The target is a bacterial cytoplasmic protein, or possibly one domain of it. Its binding site is largely helical, with a hydrophobic stretch lying beside a cluster of charged residues. The binder is a nanobody, and both chains are numbered sequentially rather than by an antibody scheme. All structures and changes in binding described here are computed, not measured.

Target sequence: MQTPNTEKSPVELAAQDLFDFAVDREDIKAVLAALHPNAQTPRHTLEYELAILKIISVGWSLAYFLEHSPHKAALAENFWDGVREFSQTVSTTSGLMTGQNIDYFQILKDRLNTYVGAMNEKTDATEPAAVIGPEFARTCGNADDVFTVMTGARLFIATIGSVKSYLEEVKLR

Starting nanobody: QVQLVESGGGLVQAGGSLRLSCAASGSISYIIGMGWYRQAPGKQRELVAAIALFGRPNYADSVKGRFTLSRDNAKNTVYLQMNSLKPEDTAVYYCNVVTSSSYWGQGTQVTVSS

Structure prediction before any mutation:
């Protein structure tokens, strides 16, 4: 009689760690605590859109940093499976608690297309953060608010930096 | 692994006010929903007020205009300000916090005397 082996592979463990990081709100709380008092975007809008941006930034950085890795497809698949499950829970909870039916995973996909589209329209000389910041501010409804632009750019930079360091540490790059 | 600490219930005269609080602690990376439900003797548990990850608070029709739900995301805490209390509000009030799982408080008694 054989015992089932339920050990997670290094790729599965990394995907779980990246998912846990992507949905963790502590750095978003810190960003909002340091928000400039003249920022015009309401805090609840910033919190909502920063949470989305963080998940997207992790997913984007996997594709970017793992371009030549044999682990790219498996890690990305496991990461997005975790995001899909989380999104189903968010959607179900919203419906049950508030009566508002949403498709959170579709919202994430639409935002990903928006941010990637914006990056594809810029020249090679444009840094990704210089594209993401303004696009984040536009998504929040305040394209001209420099404090909203800077907030999005800072979260994106910190997020991709953390993913890069993590992937180097676990040697999956 | 989430613990809920409820406070603020008690006995109050009709027309009075109470403020309930519910603080979630433990291994919490995110909270998807928070709110209050109540159950009077012989009745089913019913929603009083709740808020999800985004959107506006949702209120039962019987409490709109009298109760206000608020949250402090930094402290993982939800509050229910109950004004203009009526004897019909008498119930055990339960905090609900949803993460990857749904967690319920032990309940706090609210009694409104005429």
């Amino acid at each position: 009689m054989q015992t089932p082996n339920t050990e997670k592979s290094p790729v599965e463990l990394a995907a779980q760690d990246l998912f846990d990081f992507a949905v963790d709100r502590e750095d978003i709380k810190a960003v909002l605590a340091a928000l400039h008092p003249n920022a015009q975007t309401p805090r609840h809008t910033l919190e909502y859109e920063l949470a989305i941006l963080k998940i997207i930034s992790v997913g984007w950085s996997l594709a970017y940093f793992l371009e030549h890795s044999p682990h790219k497809a498996a890690l990305a698949e496991n990461f997005w499976d975790g995001v899909r499950e989380f999104s189903q829970t968010v959607s179900t909870t919203s419906g049950l608690m508030t009566g508002q039916n949403i498709d959170y995973f579709q919202i994430l996909k639409d935002r990903l297309n928006t941010y990637v589209g914006a990056m594809n329209e810029k020249t090679d000389a444009t840094e990704p953060a210089a594209v993401i910041g303004p696009e984040f501010a536009r998504t929040c409804g305040n394209a001209d608010d420099v404090f909203t632009v800077m907030t999005g750019a800072r979260l994106f930079i910190a997020t991709i930096g953390s993913v890069k360091s993590y992937l180097e540490e676990v040697k999956l790059r | 692994q989430v613990q809920l600490v409820e406070s603020g219930g008690g006995l109050v005269q009709a027309g009075g006010s109470l403020r309930l609080s519910c603080a979630a602690s433990g291994s919490i990376s995110y909270i998807i929903g928070m709110g209050w439900y109540r159950q009077a003797p012989g009745k089913q548990r019913e929603l009083v007020a709740a808020i999800a990850l985004f959107g506006r608070p949702n209120y039962a029709d019987s409490v709109k205009g009298r109760f206000t739900l608020s949250r402090d995301n930094a402290k993982n805490t939800v509050y229910l300000q109950m004004n203009s209390l009526k004897p019909e509000d008498t119930a055990v009030y339960y905090c609900n916090v949803v993460t990857s799982s749904s967690y319920w408080g032990q309940g706090t008694q609210v009694t409104v005397s005429s």

In the starting complex, CDR1 places S29 against target D24 and R25, Y30 against target V23 and F86, and I32 along the helix bearing target T89, V90 and T93. CDR2 covers the adjoining surface, including target Y48, M97 and Y104, while V98 of CDR3 rests on target T93. Framework residues N73 and N76 hydrogen-bond to target K29, and N73 also to target E47.

The first step, R56Y+N58L, greatly reduces predicted binding. In CDR2, R56 only grazes target Q100, but N58 lies against target T98 and hydrogen-bonds to the backbone of M97. Leucine cannot make that side-chain bond, which may matter, although the variant has no reliable pose in which to check.

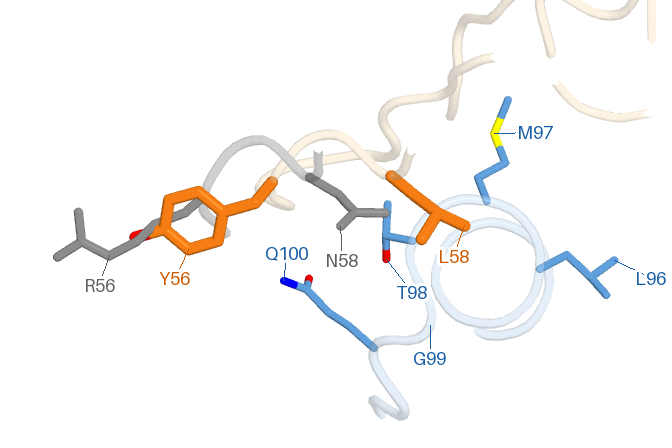
R56Y and N58L beside target L96 to Q100, with old side chains in gray, new ones in orange and target residues in blue. Dashes in these pictures mark polar contacts in a single prediction; the text goes by what most predictions agree on, which may be fewer bonds.

I32P+I51P+N96S ranks lower than the starting design. Binder I32 normally covers target T89, V90 and T93, whereas I51 and N96 make only marginal contact. Proline removes a backbone NH and restricts the chain, so it could distort either CDR1 or CDR2, but the modelled complex is too uncertain to show this.

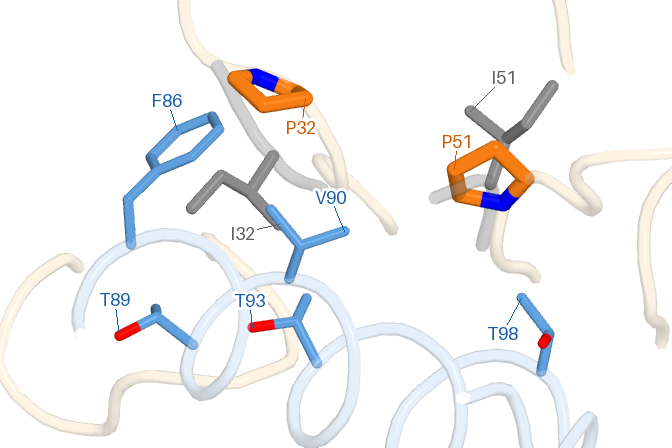
I32P and I51P, overlaid on the earlier pose, near target F86, T89, V90, T93 and T98.

Y30D+A50T is expected to give a much weaker binder, and the variant cannot be placed with confidence. Both original residues meet nonpolar groups: binder Y30 touches target V23 and F86, and binder A50 touches target M97. A carboxylate and a hydroxyl are probably costly to strip of water there.

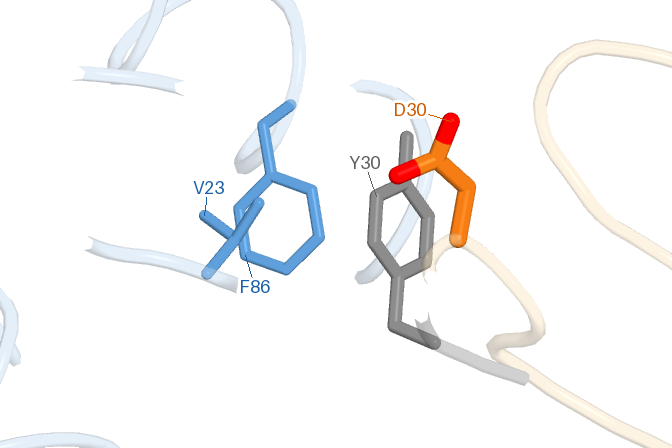
Y30D, superimposed on the earlier pose, beside target V23 and F86.

G33A+R56P+N58H ranks far below the starting design. It alters two peripheral contacts, binder G33 near target T93 and M97 and binder R56 near target Q100, and replaces the asparagine bonded to the M97 backbone. No dependable pose emerges, and the three effects cannot be separated.

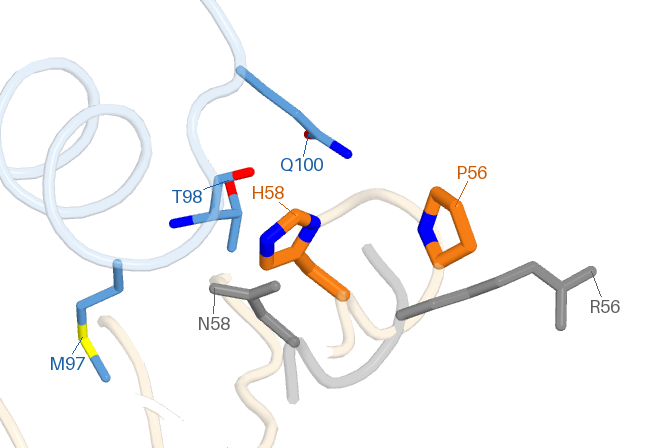
R56P and N58H with target M97, T98 and Q100.

S29N+F54N+N96G is predicted to diminish binding sharply. Binder F54 sits among target Y48, V90, I102 and Y104, a hydrophobic patch that would seem to offer little to a polar amide. The new binding geometry is unresolved, however, and the other two mutations may contribute.

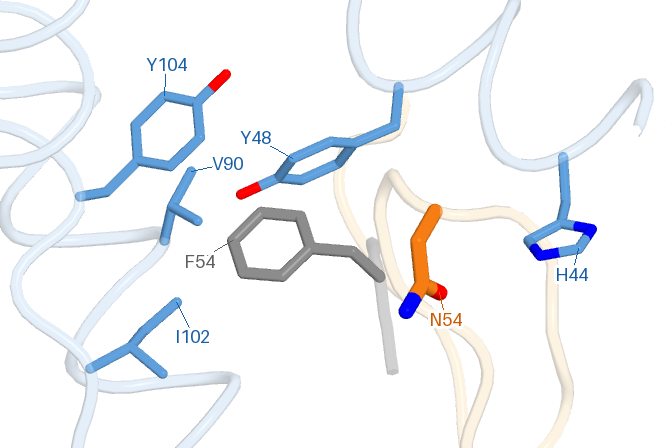
F54N among target H44, Y48, V90, I102 and Y104.

With S29T, predicted binding is essentially unchanged. Threonine keeps the contact with target D24 and the backbone-to-backbone hydrogen bond with R25, and also reaches target V23. These modest differences bring no clear benefit, so the starting design is retained.

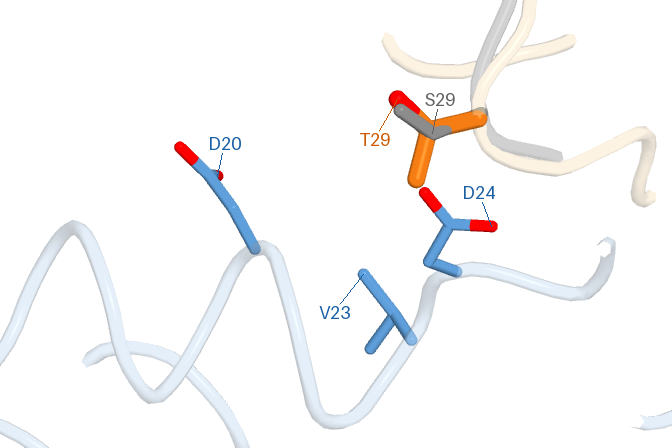
S29T next to target D20, V23 and D24.

F54Y is expected to hurt binding badly, leaving no trustworthy pose. The only addition is a hydroxyl on the ring that lies against target Y48, V90, I102 and Y104. This single mutation suggests that the patch accommodates extra length or polarity poorly from this position.

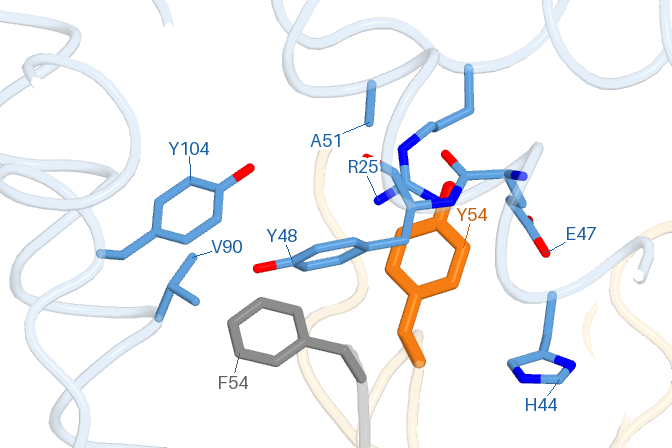
F54Y, overlaid on the earlier pose, with target residues including Y48, V90 and Y104.

S29Y+F54R+N96W reduces predicted binding. Large aromatics replace binder S29, beside target D24, and N96, at the fringe of target M97, while a charge replaces the ring at position 54. Arginine plausibly suits those hydrophobic surroundings poorly, but the variant's placement is uncertain.

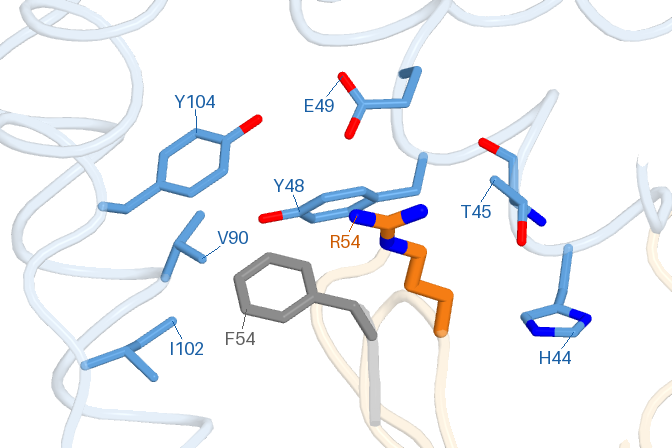
F54R, superimposed on the earlier pose, near target Y48, V90, I102 and Y104.

S29P+A50L+F54W ranks far lower than the start, again without a credible pose. Proline constrains CDR1 where its backbone pairs with target R25, and the other mutations add bulk against target M97 and the Y48 patch. Strain or crowding could each be responsible.

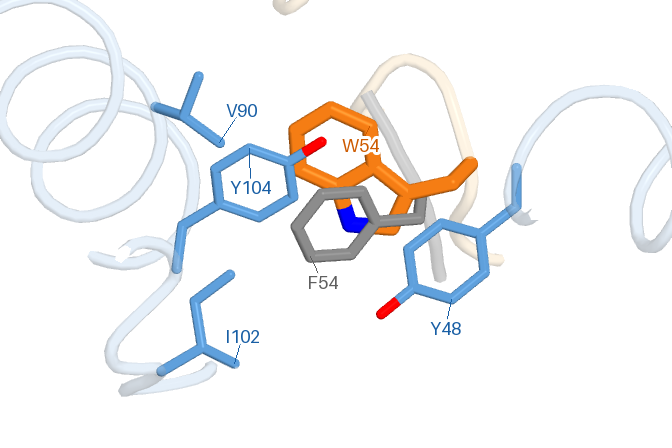
F54W, placed on the earlier pose, among target Y48, V90, I102 and Y104.

S29R+R56E improves predicted binding and becomes the best design so far. Binder R29 preserves the contact with target D24 and the backbone bond to R25, and extends to form a salt bridge with target D20. E56, like the arginine before it, only brushes target Q100. Charge pairing at the acidic edge of the site is the more evident explanation, although neither mutation is tested alone.

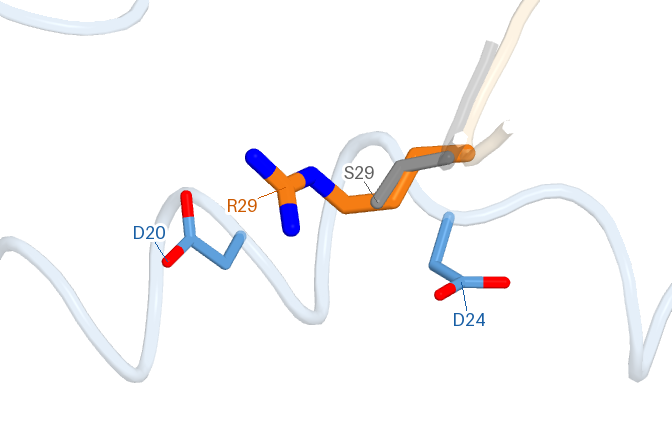
S29R with target D20 and D24.

Added to this design, G33A+A52I+L53M is expected to give a weaker binder. A33 and I52 both reach target M97, I52 also meets target T93, and M53 exchanges target Y104 for F86. Meanwhile, binder R29 loses its D24 contact and its backbone bond to R25, and binder N73 loses its bond to target E47. The extra packing may come at the expense of these polar anchors, and the variant is set aside.

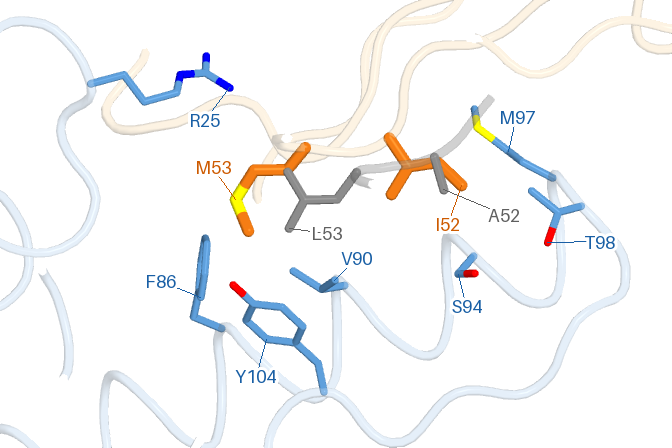
A52I and L53M with target residues including F86, V90, S94, M97 and Y104.

A52I+L53M+F54G is predicted to boost binding and is carried forward. I52 extends from target S94 to M97 and T98, and M53 keeps target V90 and Y104 while adding R25. Glycine gives up the ring's packing against target Y48 and I102, but binder E56 now hydrogen-bonds to target H44, and framework R71 forms a salt bridge with target E47. Since the previous step shares A52I+L53M, the difference lies in removing F54, keeping G33, or both. A small residue at 54 may let the enlarged loop settle.

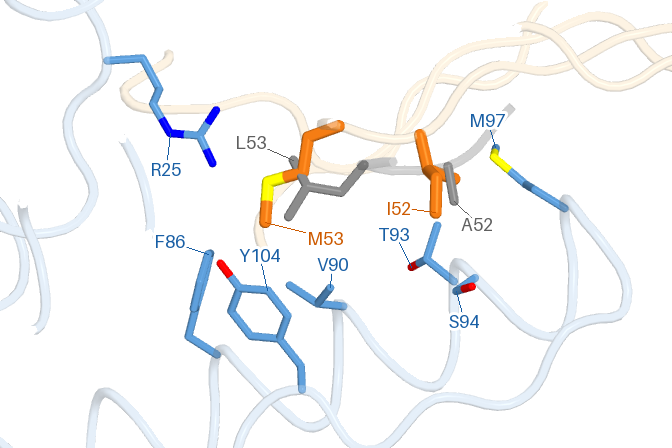
A52I and L53M with target residues including R25, V90, S94, M97 and Y104.

N58H+S101R ranks far below the new best design so far. H58 stays against target T98, with its hydrogen bond moving from the backbone of M97 to that of T98, and R101 in CDR3 makes no lasting contact. Elsewhere, binder R29 loses its salt bridge to target D20 and M53 leaves target Y104. Those losses may matter, but their cause is unclear.

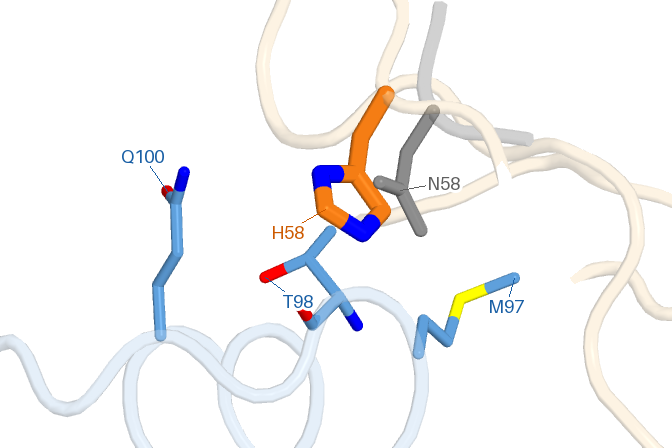
N58H beside target M97, T98 and Q100.

R29H+G54M+N58K strongly reduces predicted binding. H29 hydrogen-bonds to target D24 but forfeits the D20 salt bridge, K58 lacks the bond to the target M97 backbone, and binder R71 no longer pairs with target E47. M54 refills the patch at target Y48, I102 and Y104, apparently without making up for the polar losses.

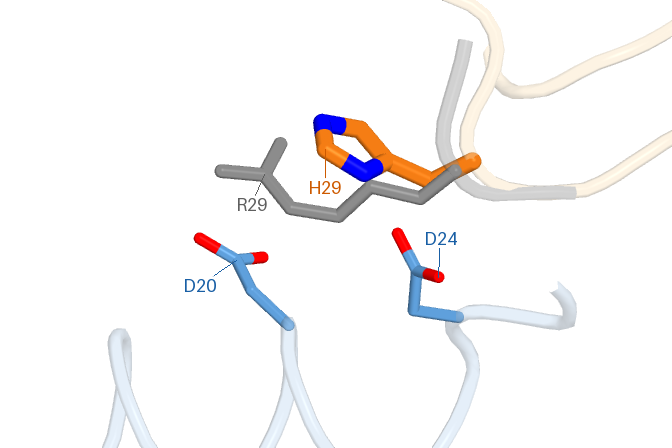
R29H next to target D20 and D24.

G33A+N58H+N96Y is expected to give a stronger binder, and all three mutations are kept. Y96 in CDR3 lies against target M97, which asparagine scarcely reached, and H58 hydrogen-bonds to target Q100 while remaining on T98. A33 stays peripheral. Framework Y37 and L47 pick up target M97 and T98 respectively, as binder A50 and I52 withdraw from this stretch. G33A and N58H both appear in lower-ranked variants, so the tyrosine is a plausible contributor, but only the combination is shown to help in the model.

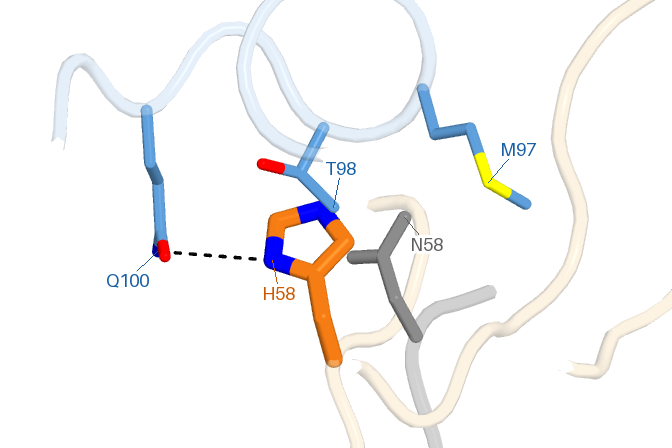
N58H with target M97, T98 and Q100.

From there, R29H+E56H+H58S is predicted to diminish binding greatly. In the best design so far, R29 forms its salt bridge with target D24, E56 rests on target H44, and H58 engages target T98 and Q100. Mostly neutral histidines and a short serine probably cannot sustain these interactions, though no reliable complex is obtained.

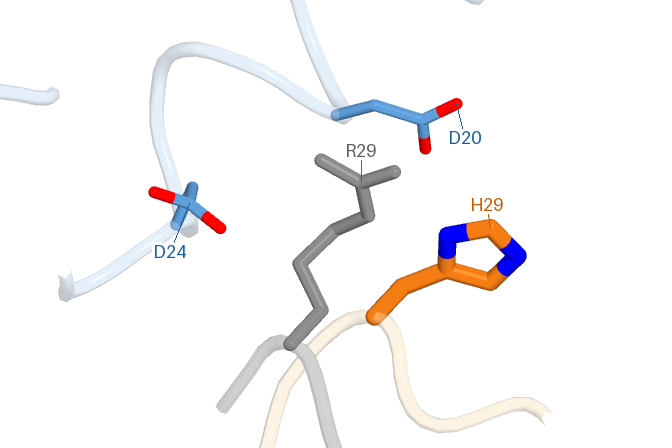
R29H beside target D20 and D24.

G55F ranks far lower than the best design so far. The new ring reaches target Y48 and I102, but binder M53 loses target Y48 and Y104, and R29 loses its backbone bond to target R25. Phenylalanine may compete with M53 for the same surface, or the loop may need the flexibility of glycine.

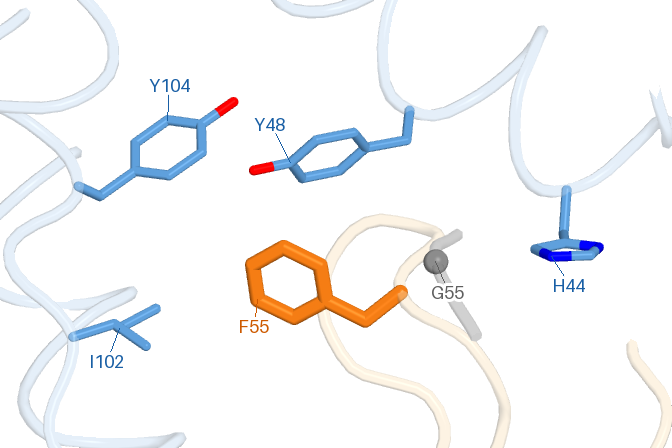
G55F among target H44, Y48, I102 and Y104.

M34R improves predicted binding and is retained. The CDR1 methionine has no persistent contact with the target, whereas arginine comes close to target R25, an ordinarily unfavorable meeting of like charges. Binder N73 gains a hydrogen bond to R25, which hints at a local rearrangement, but the contacts do not fully explain the gain.

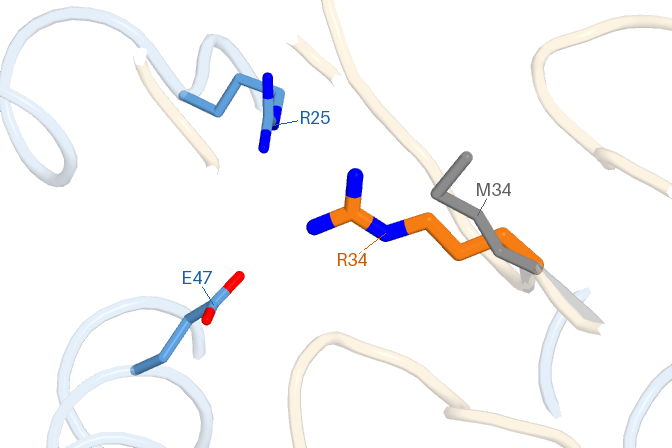
M34R near target R25 and E47.

The best design overall carries S29R+G33A+M34R+A52I+L53M+F54G+R56E+N58H+N96Y. It ranks far higher than the starting nanobody, and its interface is predicted with confidence.

Final sequence: QVQLVESGGGLVQAGGSLRLSCAASGSIRYIIARGWYRQAPGKQRELVAAIIMGGEPHYADSVKGRFTLSRDNAKNTVYLQMNSLKPEDTAVYYCYVVTSSSYWGQGTQVTVSS

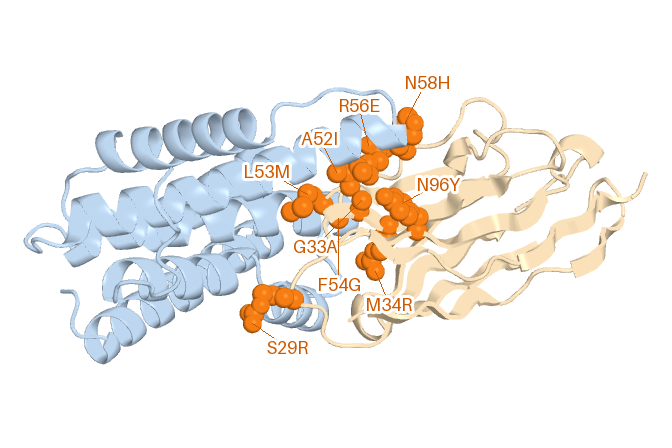
The final complex, with the target in pale blue, the binder in pale orange and the side chains that differ from the start as orange spheres.

Taken together, the predictions favor a binder that covers the target's hydrophobic stretch and anchors its charged margin. Aromatic or aliphatic side chains carry the center: binder Y30 and I32 around target V23, F86 and V90, M53 across target Y48, F86, V90 and Y104, I52 and V98 on target S94 and T93, and Y37, L47 and Y96 around target M97. At the margin, the favored pattern is an arginine at binder position 29 that reaches target D20 or D24 while its backbone bonds to R25, supported by framework R71, N73 and N76 around target E47 and R25. Arginine is also preferred to methionine at binder position 34, for uncertain reasons, whereas histidine at 58 is favored in only one of the combinations tried.

The predictions argue against tyrosine at binder position 54 and phenylalanine at 55, with glycine favored at both once I52 and M53 are present. More tentatively, because these mutations come in groups, they disfavor prolines in the binding loops, polar replacements of hydrophobic contacts, and added packing that costs the interface its hydrogen bonds and salt bridges.